# Side-chain changes at a nanobody interface with a DRBM domain-containing protein

Target, a DRBM domain-containing protein: MNSAESYEVRVMRYSRFAPDDTTSGYQVVHLISGRPVARFYIGNLTKESAFNHARILCNVLNREEAERDA

Starting nanobody, numbered sequentially along the chain: QVQLVESGGGLVQAGGSLRLSCTASGRTFSDSYVAWFRQAPGKEREFLATVSWRTGIPYYMDSVKGRFTISRDKGKNTVYLQMDSLKPEDTAVYYCTATYVSEPFETYWGQGTQVTVSS

Predicted complex (target, then binder):
Amino acid sequence: MNSAESYEVRVMRYSRFAPDDTTSGYQVVHLISGRPVARFYIGNLTKESAFNHARILCNVLNREEAERDA
Amino acid sequence: QVQLVESGGGLVQAGGSLRLSCTASGRTFSDSYVAWFRQAPGKEREFLATVSWRTGIPYYMDSVKGRFTISRDKGKNTVYLQMDSLKPEDTAVYYCTATYVSEPFETYWGQGTQVTVSS
């Protein structure tokens, strides 16, 4: 049936060849499909703002997915 | 082919109010989360608030909580940002975005609407 979470926030890097500790942004990923549904890049946003937006959207998506199943 | 269009920007004195609107063409807001960002001159783009199209439940950053209200009208396929107690620091280009969680999984951005708050 349903898991407790359908979406998660994942860190994005500039490339797989960049240093491991570099972050280009954050994405929200639908776990079953593996698809990113939103991306929030550092540059247009601060690191904190990009993470907060991704986290808020991810929490909203999981809450509403759980409500749809209830 | 999907376009978001912001409107309602303009010049307003400090303490005043404006209501911004965002509409979509080419795709309704169904299965989306609609957000407002702003970008002040010389600053980075800032997330302000988002609303679930399905539930209408809003979420705000602390910087605008209590002064700004995000809402949606399903009948008009429109999202609003009501801005009250405006300050010169609110002067910015305001952008609407829509993030869809159904195919095609896309995020769209509007071109922005200018809000200028004079002292």

All structures and effects described here come from calculation, not from experiment.

## CDR2 and CDR3 against the target's helix and strand

Design 1 combines T55S and F105G. The binder's Thr55, in CDR2, hydrogen-bonds to the target's Glu64, while Phe105, in CDR3, rests against target Arg35 and Val37. The pair is predicted to be helpful and becomes the baseline. Ser55 keeps the hydrogen bond, Gly105 only grazes the target, and framework Phe47 gains contacts with target Ser49 and Asn52. Removing the ring may let the binder settle differently, though neither change is tested alone.

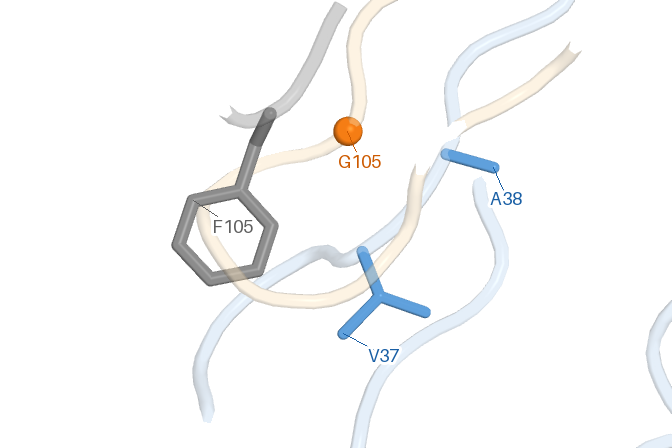
F105G near target Val37 and Ala38, with the old binder laid onto the new pose (old side chain gray, new orange, target blue). Throughout, dashed lines are the polar contacts of just the one model drawn; the text counts only contacts that most of the models share.

Design 2 alters the same positions with S55N and G105I. Ser55 bonds to target Glu64, and Gly105 skims target Pro36, Val37 and Ala38. The calculation disfavors the pair and yields no reliable pose. Both replacements are larger, so crowding is a possible cause.

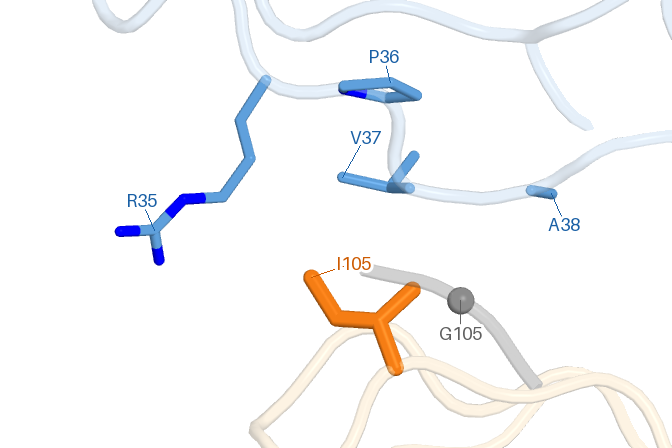
G105I beside target Arg35, Pro36, Val37 and Ala38.

Design 3 carries Y33I and R54W. Tyr33, in CDR1, lies against Leu57, Val60 and Leu61 of the target helix and hydrogen-bonds to Glu64. The binder's Arg54 forms a salt bridge with Glu64 but sits near the like-charged target Arg68. These changes are expected to hurt badly, and the binder's placement becomes uncertain. Isoleucine lacks the hydroxyl and tryptophan the charge, so lost pairing with Glu64 may be responsible.

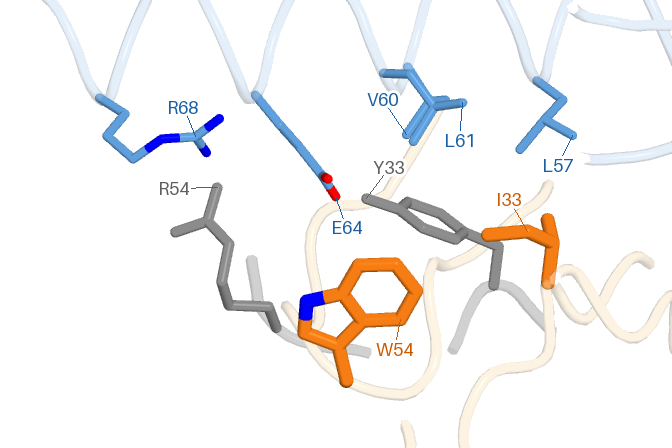
Y33I and R54W with target Leu57, Val60, Leu61, Glu64 and Arg68.

Design 4 introduces T99L and P104Y in CDR3. Thr99 lightly touches target Ala38, Phe40 and Leu57, and Pro104 brushes target Pro36. The result is predicted to be very harmful, with no dependable pose. Light contact need not mean spare room, and replacing proline may also alter the loop's shape.

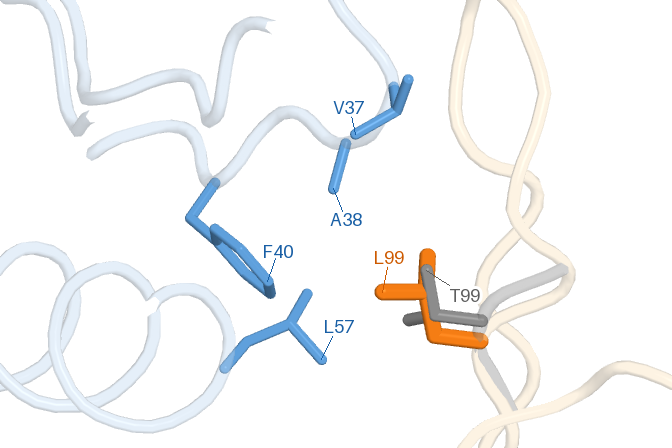
T99L among target Val37, Ala38, Phe40 and Leu57.

In design 5, S55G and T99S shrink the serine bonded to target Glu64 and the threonine near target Ala38, Phe40 and Leu57. The pair is strongly disfavored, and no clear binding arrangement emerges. Glycine removes the hydroxyl offered to Glu64, a plausible cost, although Ser99 may contribute too.

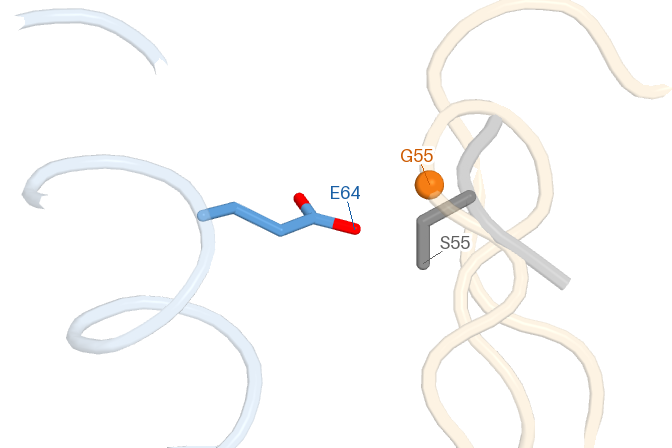
S55G next to target Glu64.

## The hydrophobic face of the helix and its edges

Design 6 makes Y59F in CDR2 and V101M in CDR3. Tyr59 sits on target Ile56 and Val60, and Val101 on target Val37. Together the changes are predicted to stabilize the complex substantially, and both enter the baseline. Phe59 additionally contacts target Asn59 and Arg63, while Met101 spans Val37 and Leu61. The binder's Ala35, Ile57 and Pro104 gain contacts with target His53, Glu64 and Val37, respectively. A ring without a hydroxyl and a longer, flexible side chain probably fit this largely nonpolar surface better, but their shares cannot be separated.

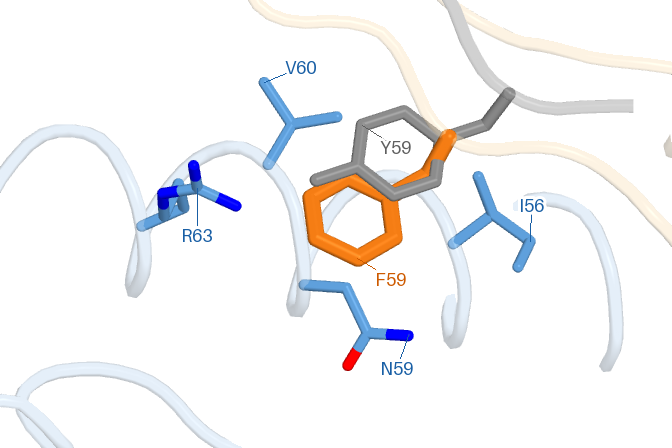
Y59F against target Ile56, Asn59, Val60 and Arg63.

Design 7 pairs R54S with T107V. Arg54 is salt-bridged to target Glu64, and Thr107, in CDR3, makes only faint contact with target Arg39, Phe40 and His53. The combination is expected to hurt considerably and leaves the pose unresolved. Valine is about the size of threonine, which makes the lost arginine the likelier cause.

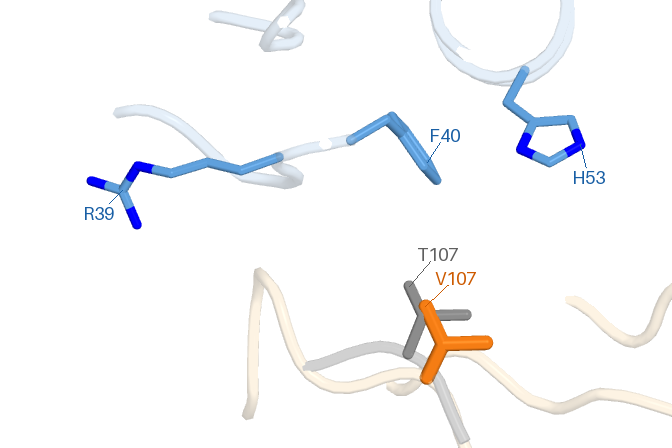
T107V near target Arg39, Phe40 and His53.

## CDR2 around the target's Glu64

Design 8 contains S55R and I57V. Ser55 bonds to target Glu64, and the binder's Ile57 lies along target Arg63, Glu64 and Glu67. The calculation strongly disfavors this design and cannot place it reliably. Despite the nearby glutamates, arginine may be too long here or be repelled by the target's arginines, and valine offers less surface for packing.

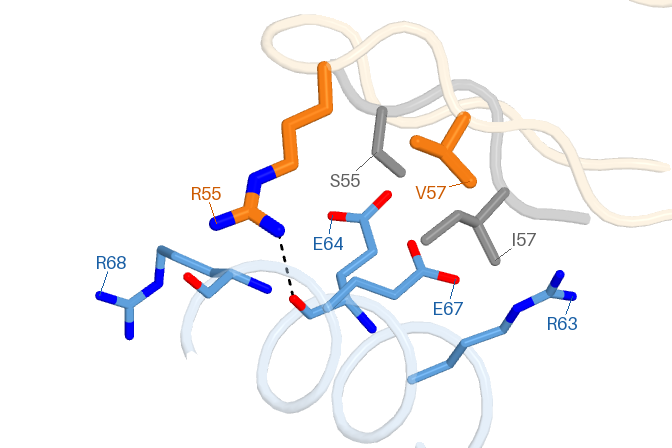
I57V and S55R with target Arg63, Glu64, Glu67 and Arg68.

Design 9 combines S52A with the reversion F59Y. The binder's Ser52 hydrogen-bonds to target Glu64, and Phe59 covers target Ile56, Asn59, Val60 and Arg63. The changes are predicted to destabilize the complex markedly. Ala52 loses the hydrogen bond, and Tyr59 no longer packs against Arg63. Farther away, the binder loses Ala35's contact with target His53, Thr99's with Phe40, and Pro104's backbone hydrogen bond with Arg39. Small changes in CDR2 thus appear to shift the wider interface.

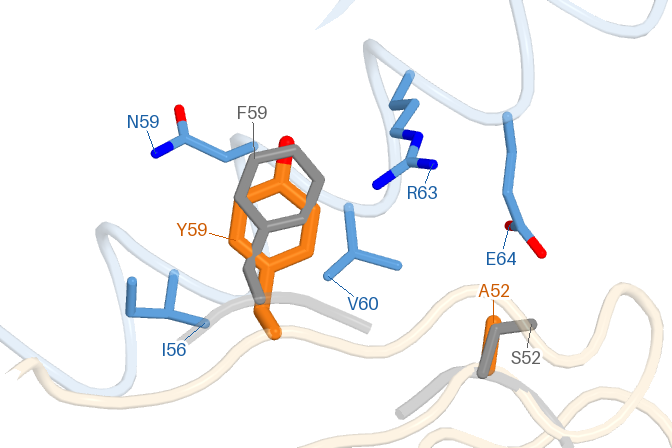
F59Y and S52A with target Ile56, Asn59, Val60, Arg63 and Glu64.

## Positions facing His53 and Glu64

Design 10 enlarges two small residues through A35L and G105R. Ala35, in CDR1, contacts target His53, and Gly105 now skims target Arg39 and Tyr41. The pair is predicted to be highly harmful, and no trustworthy pose is found. Leucine may not fit against the helix, and the new arginine could be repelled by Arg39.

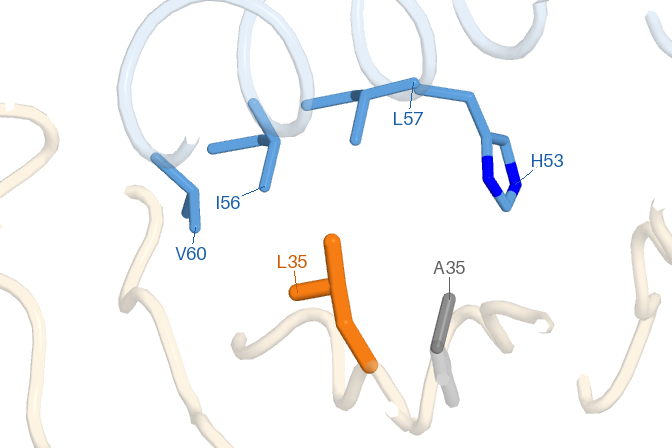
A35L facing target His53, Ile56, Leu57 and Val60.

Design 11 makes S52K and I57P, replacing a hydrogen-bond partner of target Glu64 and the isoleucine that rests on target Arg63, Glu64 and Glu67. It is expected to hurt severely, and its docking is uncertain. Lysine complements glutamate in charge but may overshoot a site suited to serine, while proline could distort CDR2.

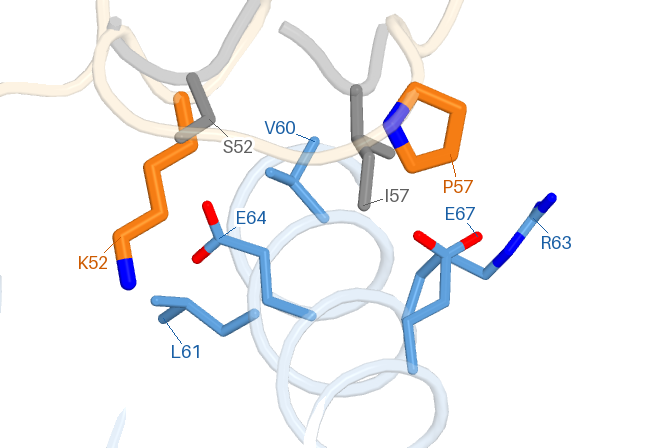
I57P and S52K near target Val60, Leu61, Arg63, Glu64 and Glu67, with the variant laid onto the earlier design's pose.

Design 12 installs two tyrosines, R54Y and T107Y. Arg54 pairs with target Glu64, whereas Thr107 only brushes target Arg39, Phe40 and His53. The calculation disfavors the design by a wide margin. Tyr107 packs against Phe40 and His53 and hydrogen-bonds to the latter, but Tyr54 makes little contact with Glu64 or Arg68. The lost salt bridge may outweigh the new contacts, consistent with the other designs that remove Arg54.

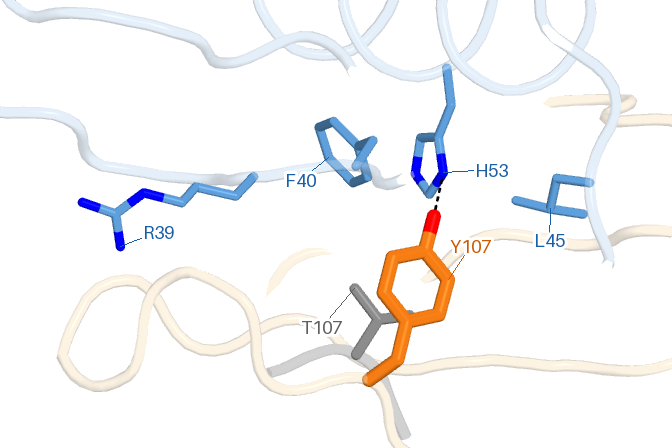
T107Y with target Arg39, Phe40, Leu45 and His53.

Design 13 changes CDR1 with Y33N and A35S. Tyr33 covers target Leu57, Val60 and Leu61 and bonds to Glu64, and Ala35 meets target His53. A large destabilization is predicted, with no well-defined pose. Like the isoleucine tried earlier, asparagine probably cannot both cover the nonpolar patch and reach Glu64, and Ser35 adds polarity close by.

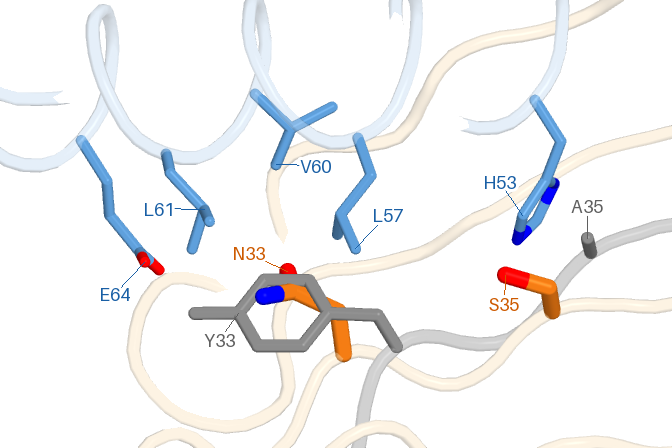
Y33N and A35S with target His53, Leu57, Val60, Leu61 and Glu64.

## Packing along the strand and helix

Design 14 carries T99I and M101W. Thr99 contacts target Phe40, and Met101 bridges target Val37 and Leu61. The pair is predicted to be very harmful, and the binder finds no convincing placement. The rigid tryptophan may be too bulky between strand and helix. Leucine, serine and isoleucine at position 99 all appear in disfavored designs, though always with a second change.

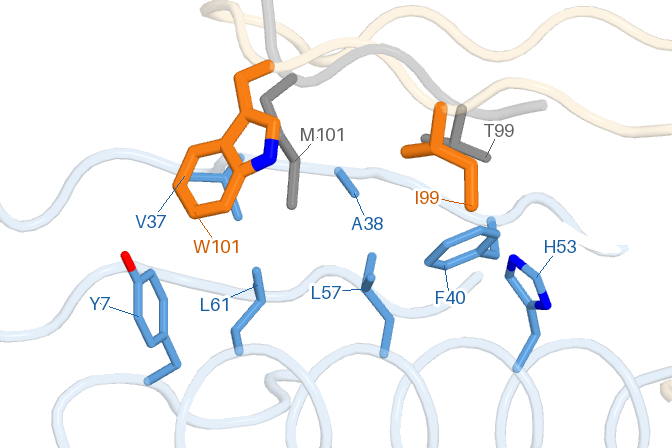
M101W and T99I among target Tyr7, Val37, Ala38, Phe40, His53, Leu57 and Leu61.

Design 15 combines F59L and T97G. Phe59 lies on target Ile56, Asn59, Val60 and Arg63, and Thr97, in CDR3, just reaches target His53. These changes are expected to hurt greatly. Leu59 touches the same residues, Gly97 has no persistent target contact, and framework Trp109 loses its contact with target Leu45. Leucine may cover the helix less fully, or glycine may loosen the base of CDR3.

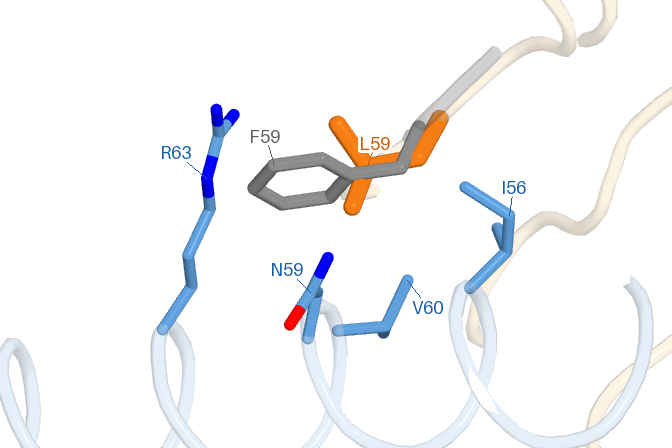
F59L against target Ile56, Asn59, Val60 and Arg63.

Design 16 makes P58A in CDR2 together with T107V. Pro58 grazes target Val60, and Thr107 grazes target Arg39, Phe40 and His53. The calculation favors the pair, which becomes the baseline. Val107 packs against Phe40 as Thr99 loses that contact. Ala58 makes no steady contact, but its neighbor Ile57 gains one with target Val60. Valine plausibly suits the aromatic ring, and alanine may relax CDR2. The result also points to R54S as the liability in design 7, although P58A could be compensating here.

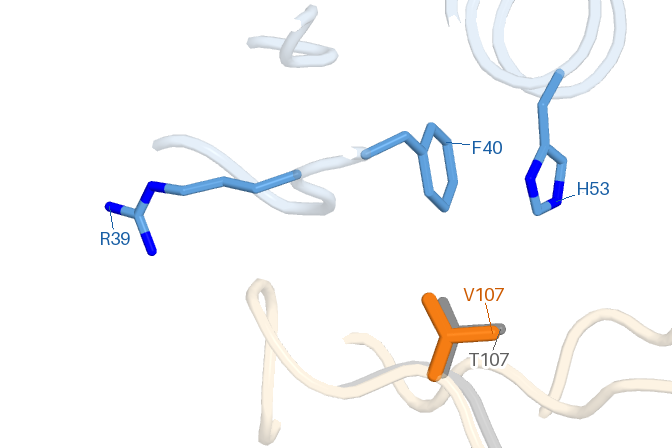
T107V beside target Arg39, Phe40 and His53.

Design 17 introduces Y33R and G105R. Tyr33 contacts target Leu57, Val60, Leu61 and Glu64, and Gly105 lies at the fringe of target Arg39 and Tyr41. The changes are predicted to destabilize the complex sharply, and the pose is unreliable. Arg33 could in principle pair with Glu64, but it brings charge to a nonpolar patch, while Arg105 again risks repulsion from Arg39.

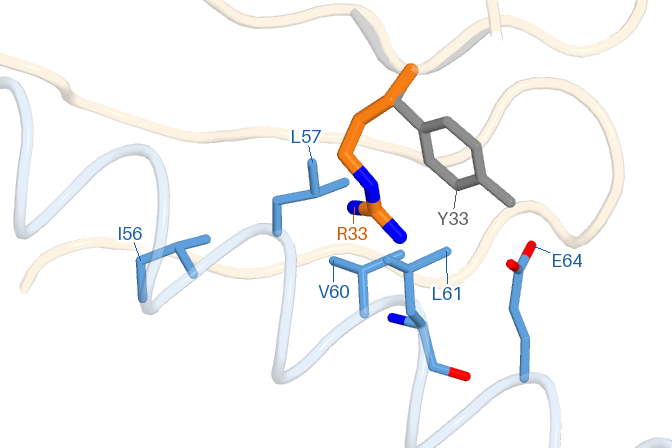
Y33R near target Ile56, Leu57, Val60, Leu61 and Glu64, with the variant laid onto the earlier design's pose.

## The resulting interface

Design 16 is the best overall. It carries T55S, P58A, Y59F, V101M, F105G and T107V, is strongly favored over the starting nanobody, and has a confidently predicted interface.

Its sequence is: QVQLVESGGGLVQAGGSLRLSCTASGRTFSDSYVAWFRQAPGKEREFLATVSWRSGIAFYMDSVKGRFTISRDKGKNTVYLQMDSLKPEDTAVYYCTATYMSEPGEVYWGQGTQVTVSS

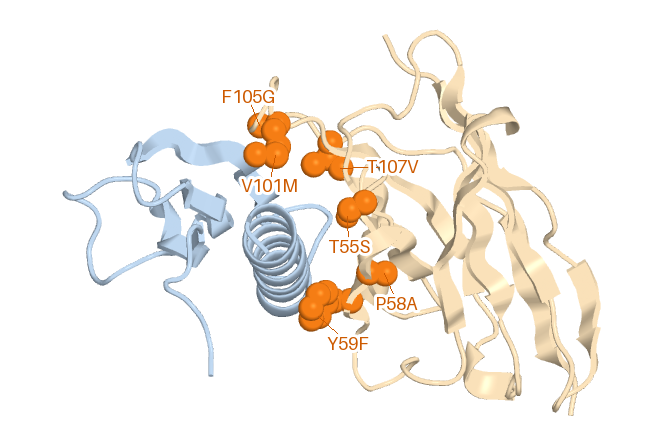
The final complex, with the target pale blue, the binder pale orange and side chains that differ from the start as orange spheres.

The predictions favor nonpolar coverage of the target helix at Ile56, Leu57, Val60 and Leu61. On the binder, this comes from Tyr33, Ile57, an aromatic Phe59 and a flexible Met101 that also reaches target Val37. The framework extends the contact, with Phe37, Phe47 and Trp109 covering the region around target Leu45, Ser49 and His53.

Target Glu64 is the polar center, and the calculation favors hydroxyl partners for it: the binder's Tyr33, Ser52 and Ser55. Arg54 also appears worth keeping, since every design that replaces it is disfavored. Its salt bridge is not evident in the final model, however, so the contacts do not fully explain that preference.

Along the target strand, the favored CDR3 is compact, with Pro104 bonded backbone to backbone with target Arg39, glycine at 105, and valine at 107 against target Phe40. The predictions argue against added bulk at binder positions 35, 99 and 105, tryptophan at 101, replacement of Tyr33, and long basic side chains at 52, 55 or 105. Because every change is tested in a pair, these preferences for individual positions remain inferences.